Mutations in a minibinder designed against an acylphosphatase

The target is an acylphosphatase from Alphaproteobacteria.

Target sequence: MTLLSSITTIHLKVYGKVQGVSYRYWVKENAIKLGISGWVKNKDDKTVEIIANGTQAHIDSFIESCNIGSENSEVQKVDILLIDKVGHGGSFPLSDFQILYDNLSDD

Starting binder sequence: DDEKEMLKIFKEAIKAFSSMIGSGSSELSKEELRLFKRKKLNKAKNKRERKFLIAVYEFMFDILDILNQ

Predicted complex (target, then binder):
């Protein structure tokens, strides 16, 4: 049984040339287009971390966009750290998609 | 060499699709194909290969939808 309207929260870690190449803006733009809430941030280990919440269909499309990345990026790998499928009982604290900045890490 | 890599990607997708047809074309087959696609994306060498992989597997999903009608 598959519920196309089911809500999914995923936690991604993106490896490659993905910092300083407008990758976080790429991610935010695609999330907005797909109605996905969550956030994206640069990590000290040079990876990008993403939390995304949306329908399974939109999440699948979002993962594809994360695998492509911004024009100047070169994605090597996208790891899915956690998948949490909630049909109705869970809540997600964000209603928009945000770029989180952890000091001086800018694109 | 890009043509050889694109042919390899296509042949692997056909092989994976062929093996999954035997599972009866259920939603389980779609999930298996989706997981297989994700594994292949993590092994792709560059953005062009990633885009091609996505396009090829979208075609395979379309065929599954046709077969399930």
């Amino acid at each position: 049984m598959t519920l196309l309207s089911s809500i999914t929260t995923i936690h991604l870690k993106v490896y490659g040339k993905v910092q300083g190449v407008s990758y976080r803006y790429w991610v935010k733009e695609n999330a907005i287009k797909l109605g996905i809430s969550g956030w994206v941030k640069n990590k000290d280990d040079k990876t990008v971390e993403i939390i995304a919440n949306g329908t399974q269909a939109h999440i699948d499309s979002f993962i594809e966009s994360c695998n492509i990345g911004s024009e100047n990026s070169e994605v090597q790998k996208v790891d899915i750290l956690l998948i949490d499928k909630v049909g109705h009982g869970g809540s997600f604290p964000l209603s928009d998609f945000q770029i989180l900045y952890d000091n001086l890490s800018d694109d | 060499d890009d043509e050889k890599e694109m042919l390899k990607i296509f042949k692997e997708a056909i092989k994976a699709f062929s093996s999954m047809i035997g599972s009866g074309s259920s939603e389980l087959s779609k999930e298996e194909l989706r997981l297989f696609k994700r594994k292949k994306l993590n092994k792709a060498k560059n953005k062009r290969e990633r885009k091609f992989l996505i396009a090829v597997y979208e075609f395979m999903f379309d065929i599954l939808d046709i077969l399930n009608q």

All structures and changes in binding described here are computational predictions, not experimental observations.

In terms of predicted binding, the first step, R50K, makes the binder far superior to the starting design. With Arg50 the binder has no reliable placement. Lys50, in helix 3, hydrogen-bonds to the target backbone at Asn67 and Val75 and to the Asn67 side chain, and rests against Asn67 and Ile68. Its compact ammonium group probably fits this site better than arginine's broad guanidinium. This variant becomes the baseline, the best design so far.

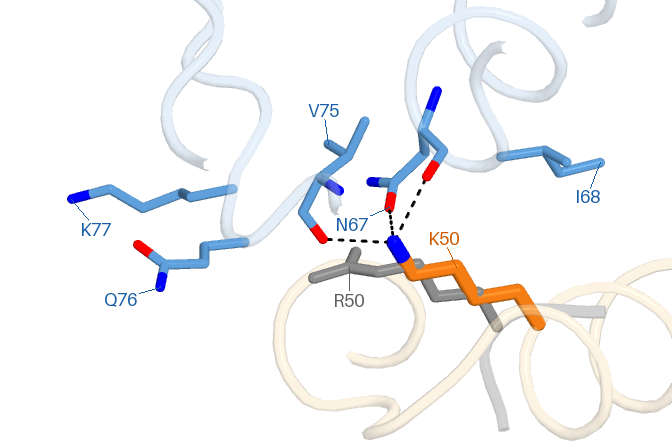
R50K beside target Asn67, Ile68 and Val75, with the old side chain gray, the new one orange and target residues blue. Dashes in these pictures mark polar contacts in a single prediction; the text follows the consensus of the predictions, so the two can differ.

Grafting L64I onto the baseline leaves its predicted grip on the target about the same. Neither side chain at this helix 3 position makes lasting contact with the target, and the mutation is not kept.

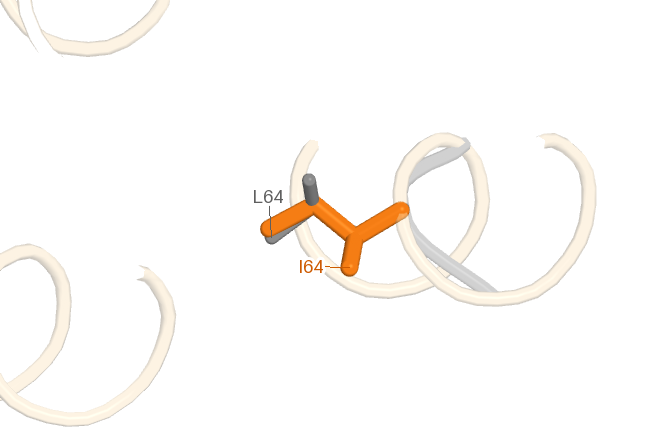
L64I, with no target residue near enough to draw.

For the R34Q+L41E variant, computed binding strength shrinks sharply. In helix 2 of the baseline, Arg34 forms a salt bridge with target Asp60, and Leu41 lies against target Glu64. The variant cannot be placed reliably. Losing the bridge and setting one carboxylate beside another may both contribute.

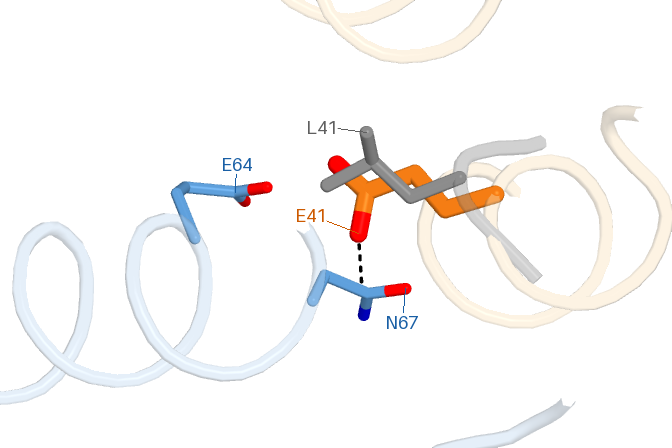
L41E beside target Glu64 and Asn67.

With K50F+I54R, modelled binding goes far down, and no dependable binding mode remains. Phenylalanine cannot donate the hydrogen bonds of binder Lys50, while arginine puts a charge where Ile54, also in helix 3, meets target Glu64 and Ile68. Either could be responsible.

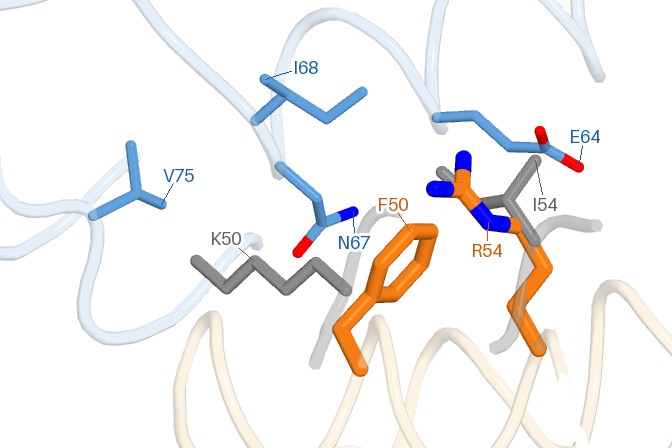
K50F+I54R beside target Glu64, Asn67, Ile68 and Val75.

R34K+N42G pushes predicted binding steeply downward. Binder Lys34 keeps the positive charge but loses the bridge to target Asp60. In helix 2, Asn42 hydrogen-bonds to target Asn67 and the Val78 backbone, whereas glycine only grazes the surface. Binder Lys37 also loses its bridge to Asp60, and binder Lys47 its bond to the target Ile68 backbone.

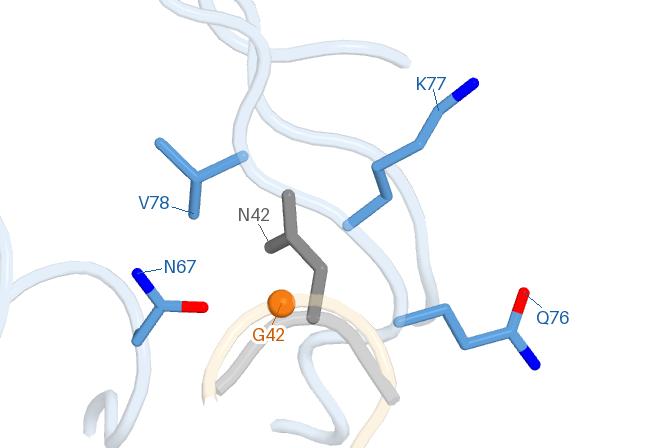
N42G beside target Asn67, Gln76, Lys77 and Val78.

In terms of expected binding, I54M makes the binder inferior to the baseline. Methionine still touches target Glu64 but no longer Ile68, and binder Lys37 loses its bridge to target Asp60. Branched isoleucine seems to match this small hydrophobic patch better than a flexible chain.

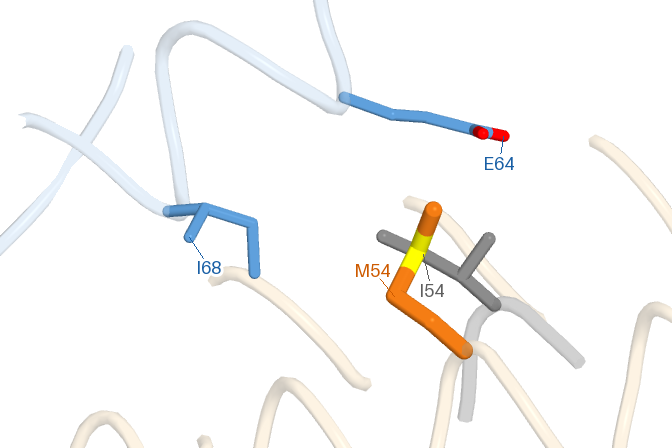
I54M beside target Glu64 and Ile68.

Adding E31D+L41F to the baseline greatly loosens its modelled grip. Binder position 31, in helix 2, has no stable contact before or after. Phe41 reaches beyond target Glu64 to Asn67 and Ile68, but the binder shifts, and its Arg34 and Lys37 both lose their bridges to target Asp60. The larger ring may displace the helix.

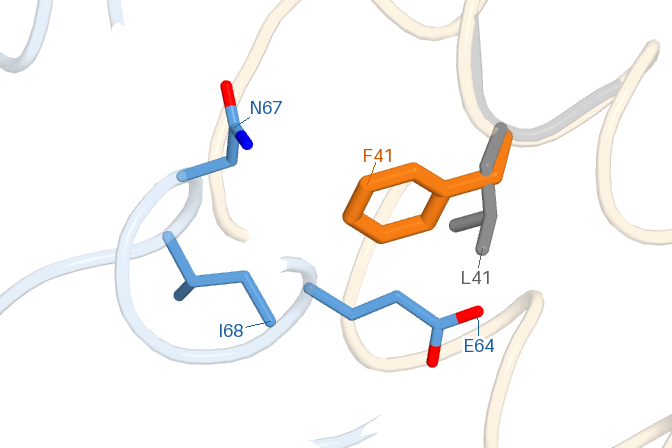
L41F beside target Glu64, Asn67 and Ile68, with the old binder superposed on the new pose.

For the R38Y+M60F variant, predicted binding strength grows. In helix 2, Arg38 pairs with target Asp60 and touches Ile80. Tyr38 instead hydrogen-bonds to Asp60 and lies against it, Ile63 and Ile80, although binder Arg34 loses its salt bridge. Binder position 60 has no lasting contact either way, so the tyrosine's broader packing is the likelier, though unproven, cause. Both mutations enter the baseline.

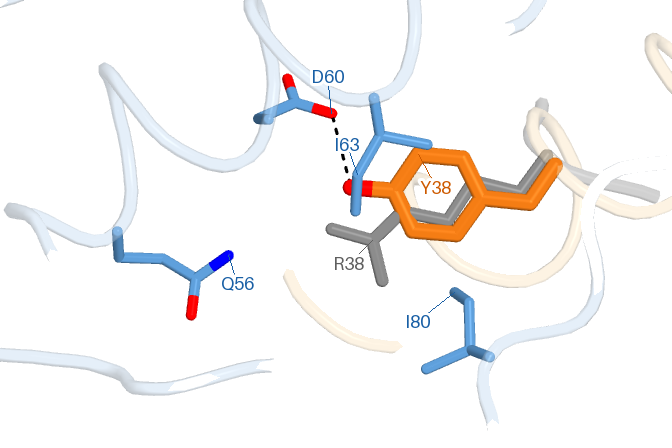
R38Y beside target Gln56, Asp60, Ile63 and Ile80.

With R34Q+K50H, computed binding drops sharply, and the binder's placement becomes uncertain. Histidine probably cannot reproduce the bonds from binder Lys50 to target Asn67 and Val75. Replacing binder Arg34, which rests on target Gln56 and Asp60, may add to the loss.

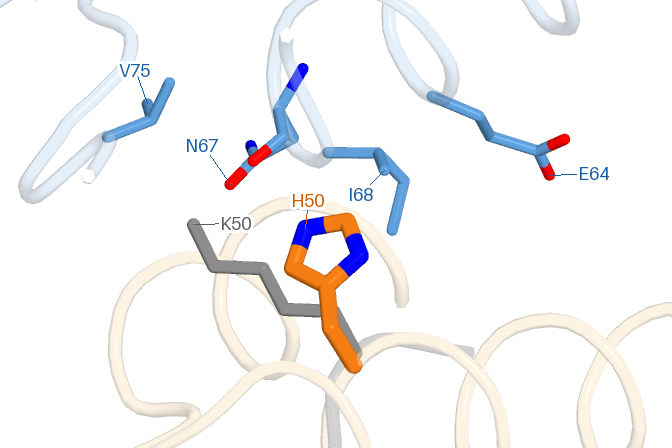
K50H beside target Asn67, Ile68 and Val75, with the variant superposed on the earlier pose.

R34Y+Y38R pushes expected binding downward. Binder Tyr34 retains the packing on target Gln56 and Asp60, and the restored Arg38 bridges to Asp60 while touching target Ile63 and Ile80. The result fits a preference for tyrosine at 38, but this step does not isolate it.

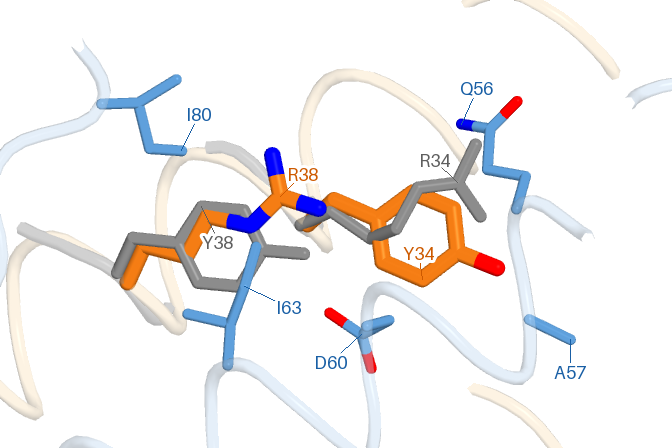
R34Y+Y38R beside target Gln56, Asp60, Ile63 and Ile80.

In terms of modelled binding, K50L leaves the binder far inferior to the baseline. Leucine makes none of lysine's hydrogen bonds and lies against target Ile63, Glu64 and Asn67 in a different binding mode. This single mutation suggests that hydrophobic contact cannot replace the polar anchor.

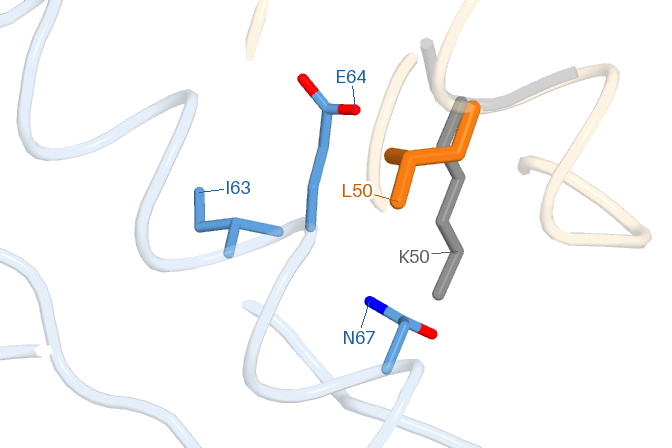
K50L beside target Ile63, Glu64 and Asn67, with the old binder superposed on the new pose.

Grafting R34E+K50L onto the baseline greatly loosens its predicted grip. Binder Glu34 gains a salt bridge to target Lys85 and a hydrogen bond to target Thr8, but the binder moves, and its Lys37 parts from target Glu64. The new bonds apparently cannot compensate for the missing Lys50.

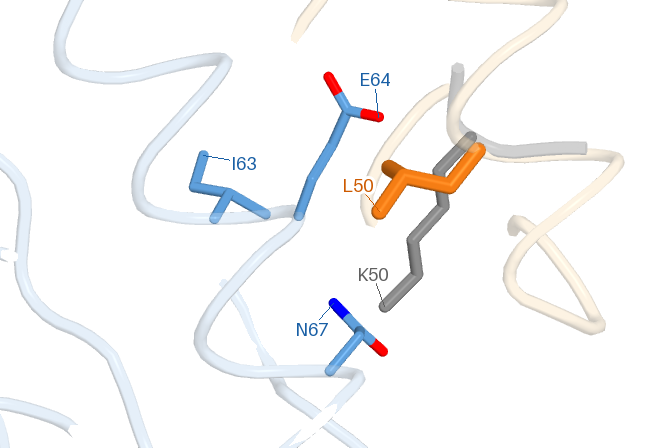
K50L in the double mutant beside target Ile63, Glu64 and Asn67, with the old binder superposed on the new pose.

For the K37N+K47S variant, expected binding strength shrinks drastically, with no credible placement left. In the baseline, Lys37 of helix 2 bridges target Asp60 and Glu64, and Lys47 of helix 3 hydrogen-bonds to the target backbone at Ile68, Ser70 and Ser73. Short, neutral replacements presumably lack the reach and charge for these roles.

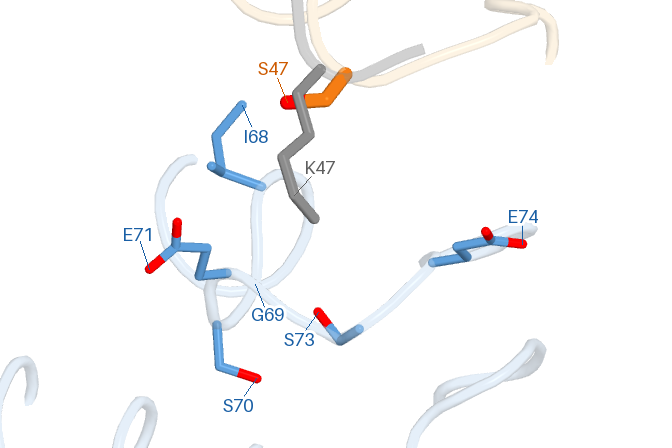
K47S beside target Ile68, Ser70, Glu71 and Ser73.

With M20V+S29K, predicted binding goes up. Neither position 20 in helix 1 nor position 29 in helix 2 engages the target steadily, before or after, so the contacts do not explain the gain. Both mutations join the baseline.

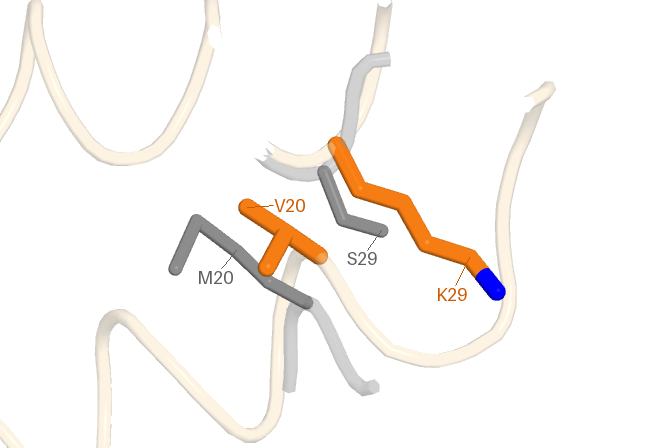
M20V+S29K, with no target residue near enough to draw.

L41F+N42I pushes computed binding far downward, and the variant has no well-defined position on the target. Isoleucine's side chain cannot make the bond from binder Asn42 to the target Val78 backbone, and phenylalanine may crowd the spot where binder Leu41 now meets target Asn67.

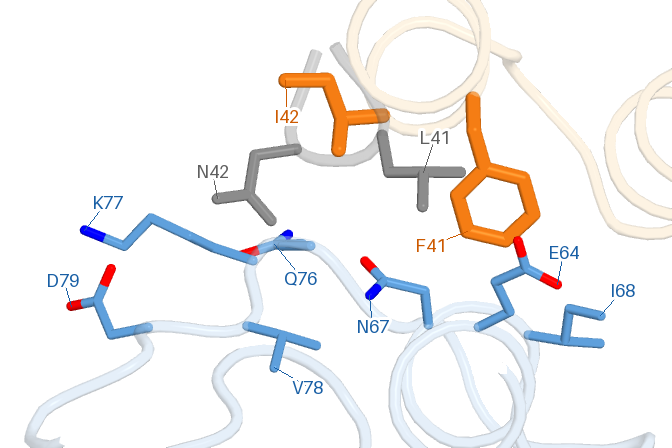
L41F+N42I beside target Glu64, Asn67, Lys77 and Val78.

In terms of predicted binding, E31W+K50R makes the binder inferior to the baseline. Binder Glu31 by now bridges to target Lys85, and tryptophan trades that for packing on target Ile83 and Lys85. Binder Arg50 keeps the bond to target Val75 and gains a Glu74 salt bridge and a Gln76 backbone bond, but loses the Asn67 backbone bond and the Ile68 contact. This agrees with the first step, although either mutation may contribute.

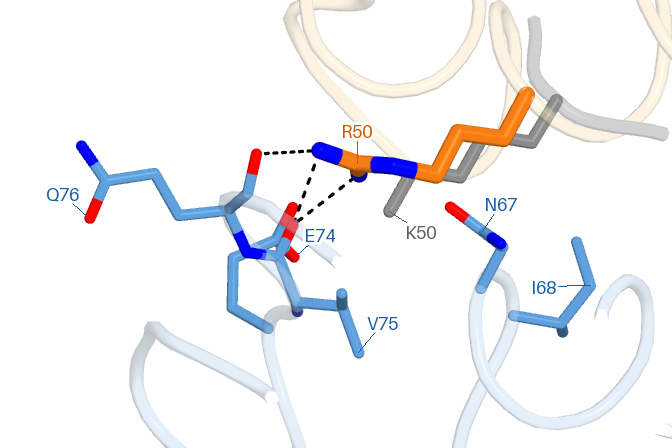
K50R beside target Asn67, Ile68, Glu74, Val75 and Gln76.

Introducing Y38D into the baseline greatly loosens its modelled grip. Aspartate gives up tyrosine's contacts with target Asp60 and Ile63 and only brushes Ile80, while binder Glu31 loses its bridge to target Lys85. The side chain is probably too short for the hydrophobic patch and may be repelled by Asp60.

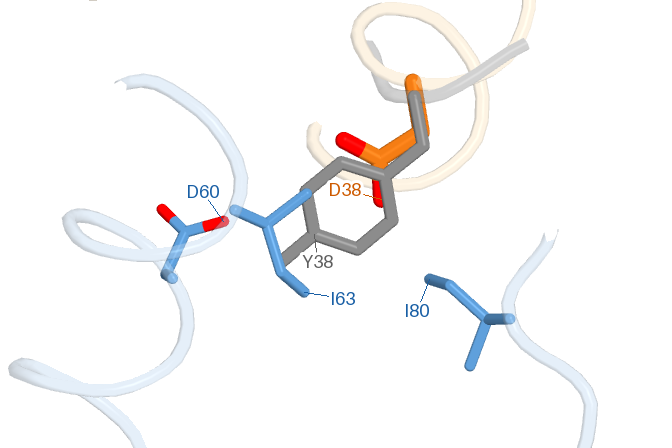
Y38D beside target Asp60, Ile63 and Ile80.

For the N42Y variant, computed binding strength shrinks greatly. Tyrosine still lies against target Lys77 and adds a hydrogen bond to it, but the bond to the target Val78 backbone disappears. A small amide appears better suited to reaching the backbone of this strand.

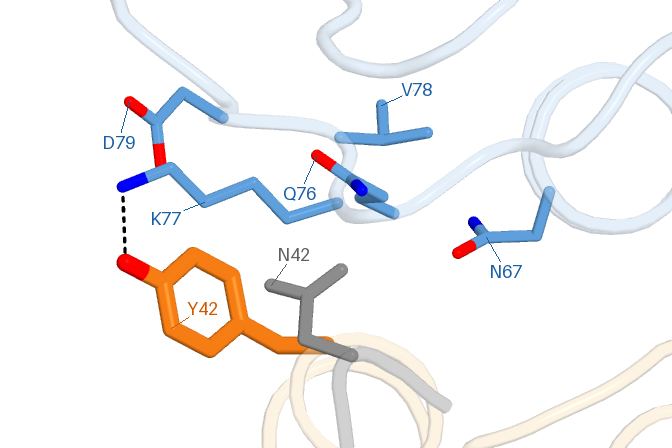
N42Y beside target Asn67, Lys77 and Val78.

The best design overall carries M20V+S29K+R38Y+R50K+M60F. It has a confidently modelled interface and is predicted to bind far better than the start.

Final binder sequence: DDEKEMLKIFKEAIKAFSSVIGSGSSELKKEELRLFKYKKLNKAKNKREKKFLIAVYEFFFDILDILNQ

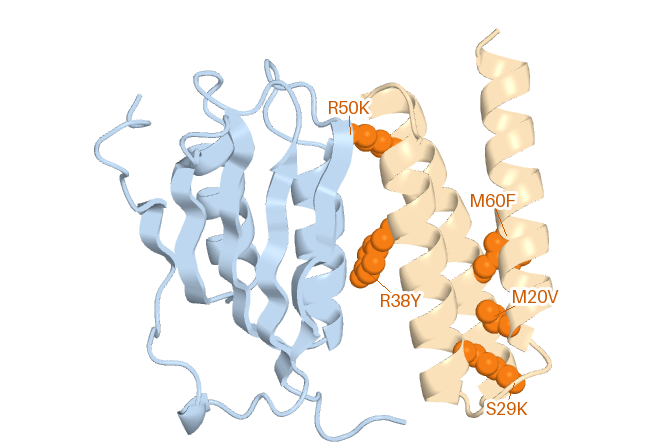
The final complex, with the target pale blue, the binder pale orange and side chains that differ from the start as orange spheres.

The predictions favor a binder that hydrogen-bonds to the target backbone between Asn67 and Val78 through its own Lys50, Asn42 and Lys47. Single mutations support the first two, whereas Lys47 is changed only together with Lys37. The target's acidic Asp60 and Glu64 are best met by binder Lys37 and Arg34, and its Lys85 pairs with binder Glu31. Tyrosine is favored at binder position 38, offering a hydroxyl to target Asp60 and a ring to Ile63 and Ile80. The binder's medium-sized aliphatic Leu41 and Ile54 complete the packing around target Glu64, Asn67 and Ile68.

The predictions argue against replacing binder Lys50, even with arginine, and against aspartate at 38, a bulky ring at 42 or methionine at 54. Paired mutations also cast doubt on phenylalanine or glutamate at 41 and on replacing Arg34. In the variants tried, extra packing does not make up for lost hydrogen bonds to the target backbone.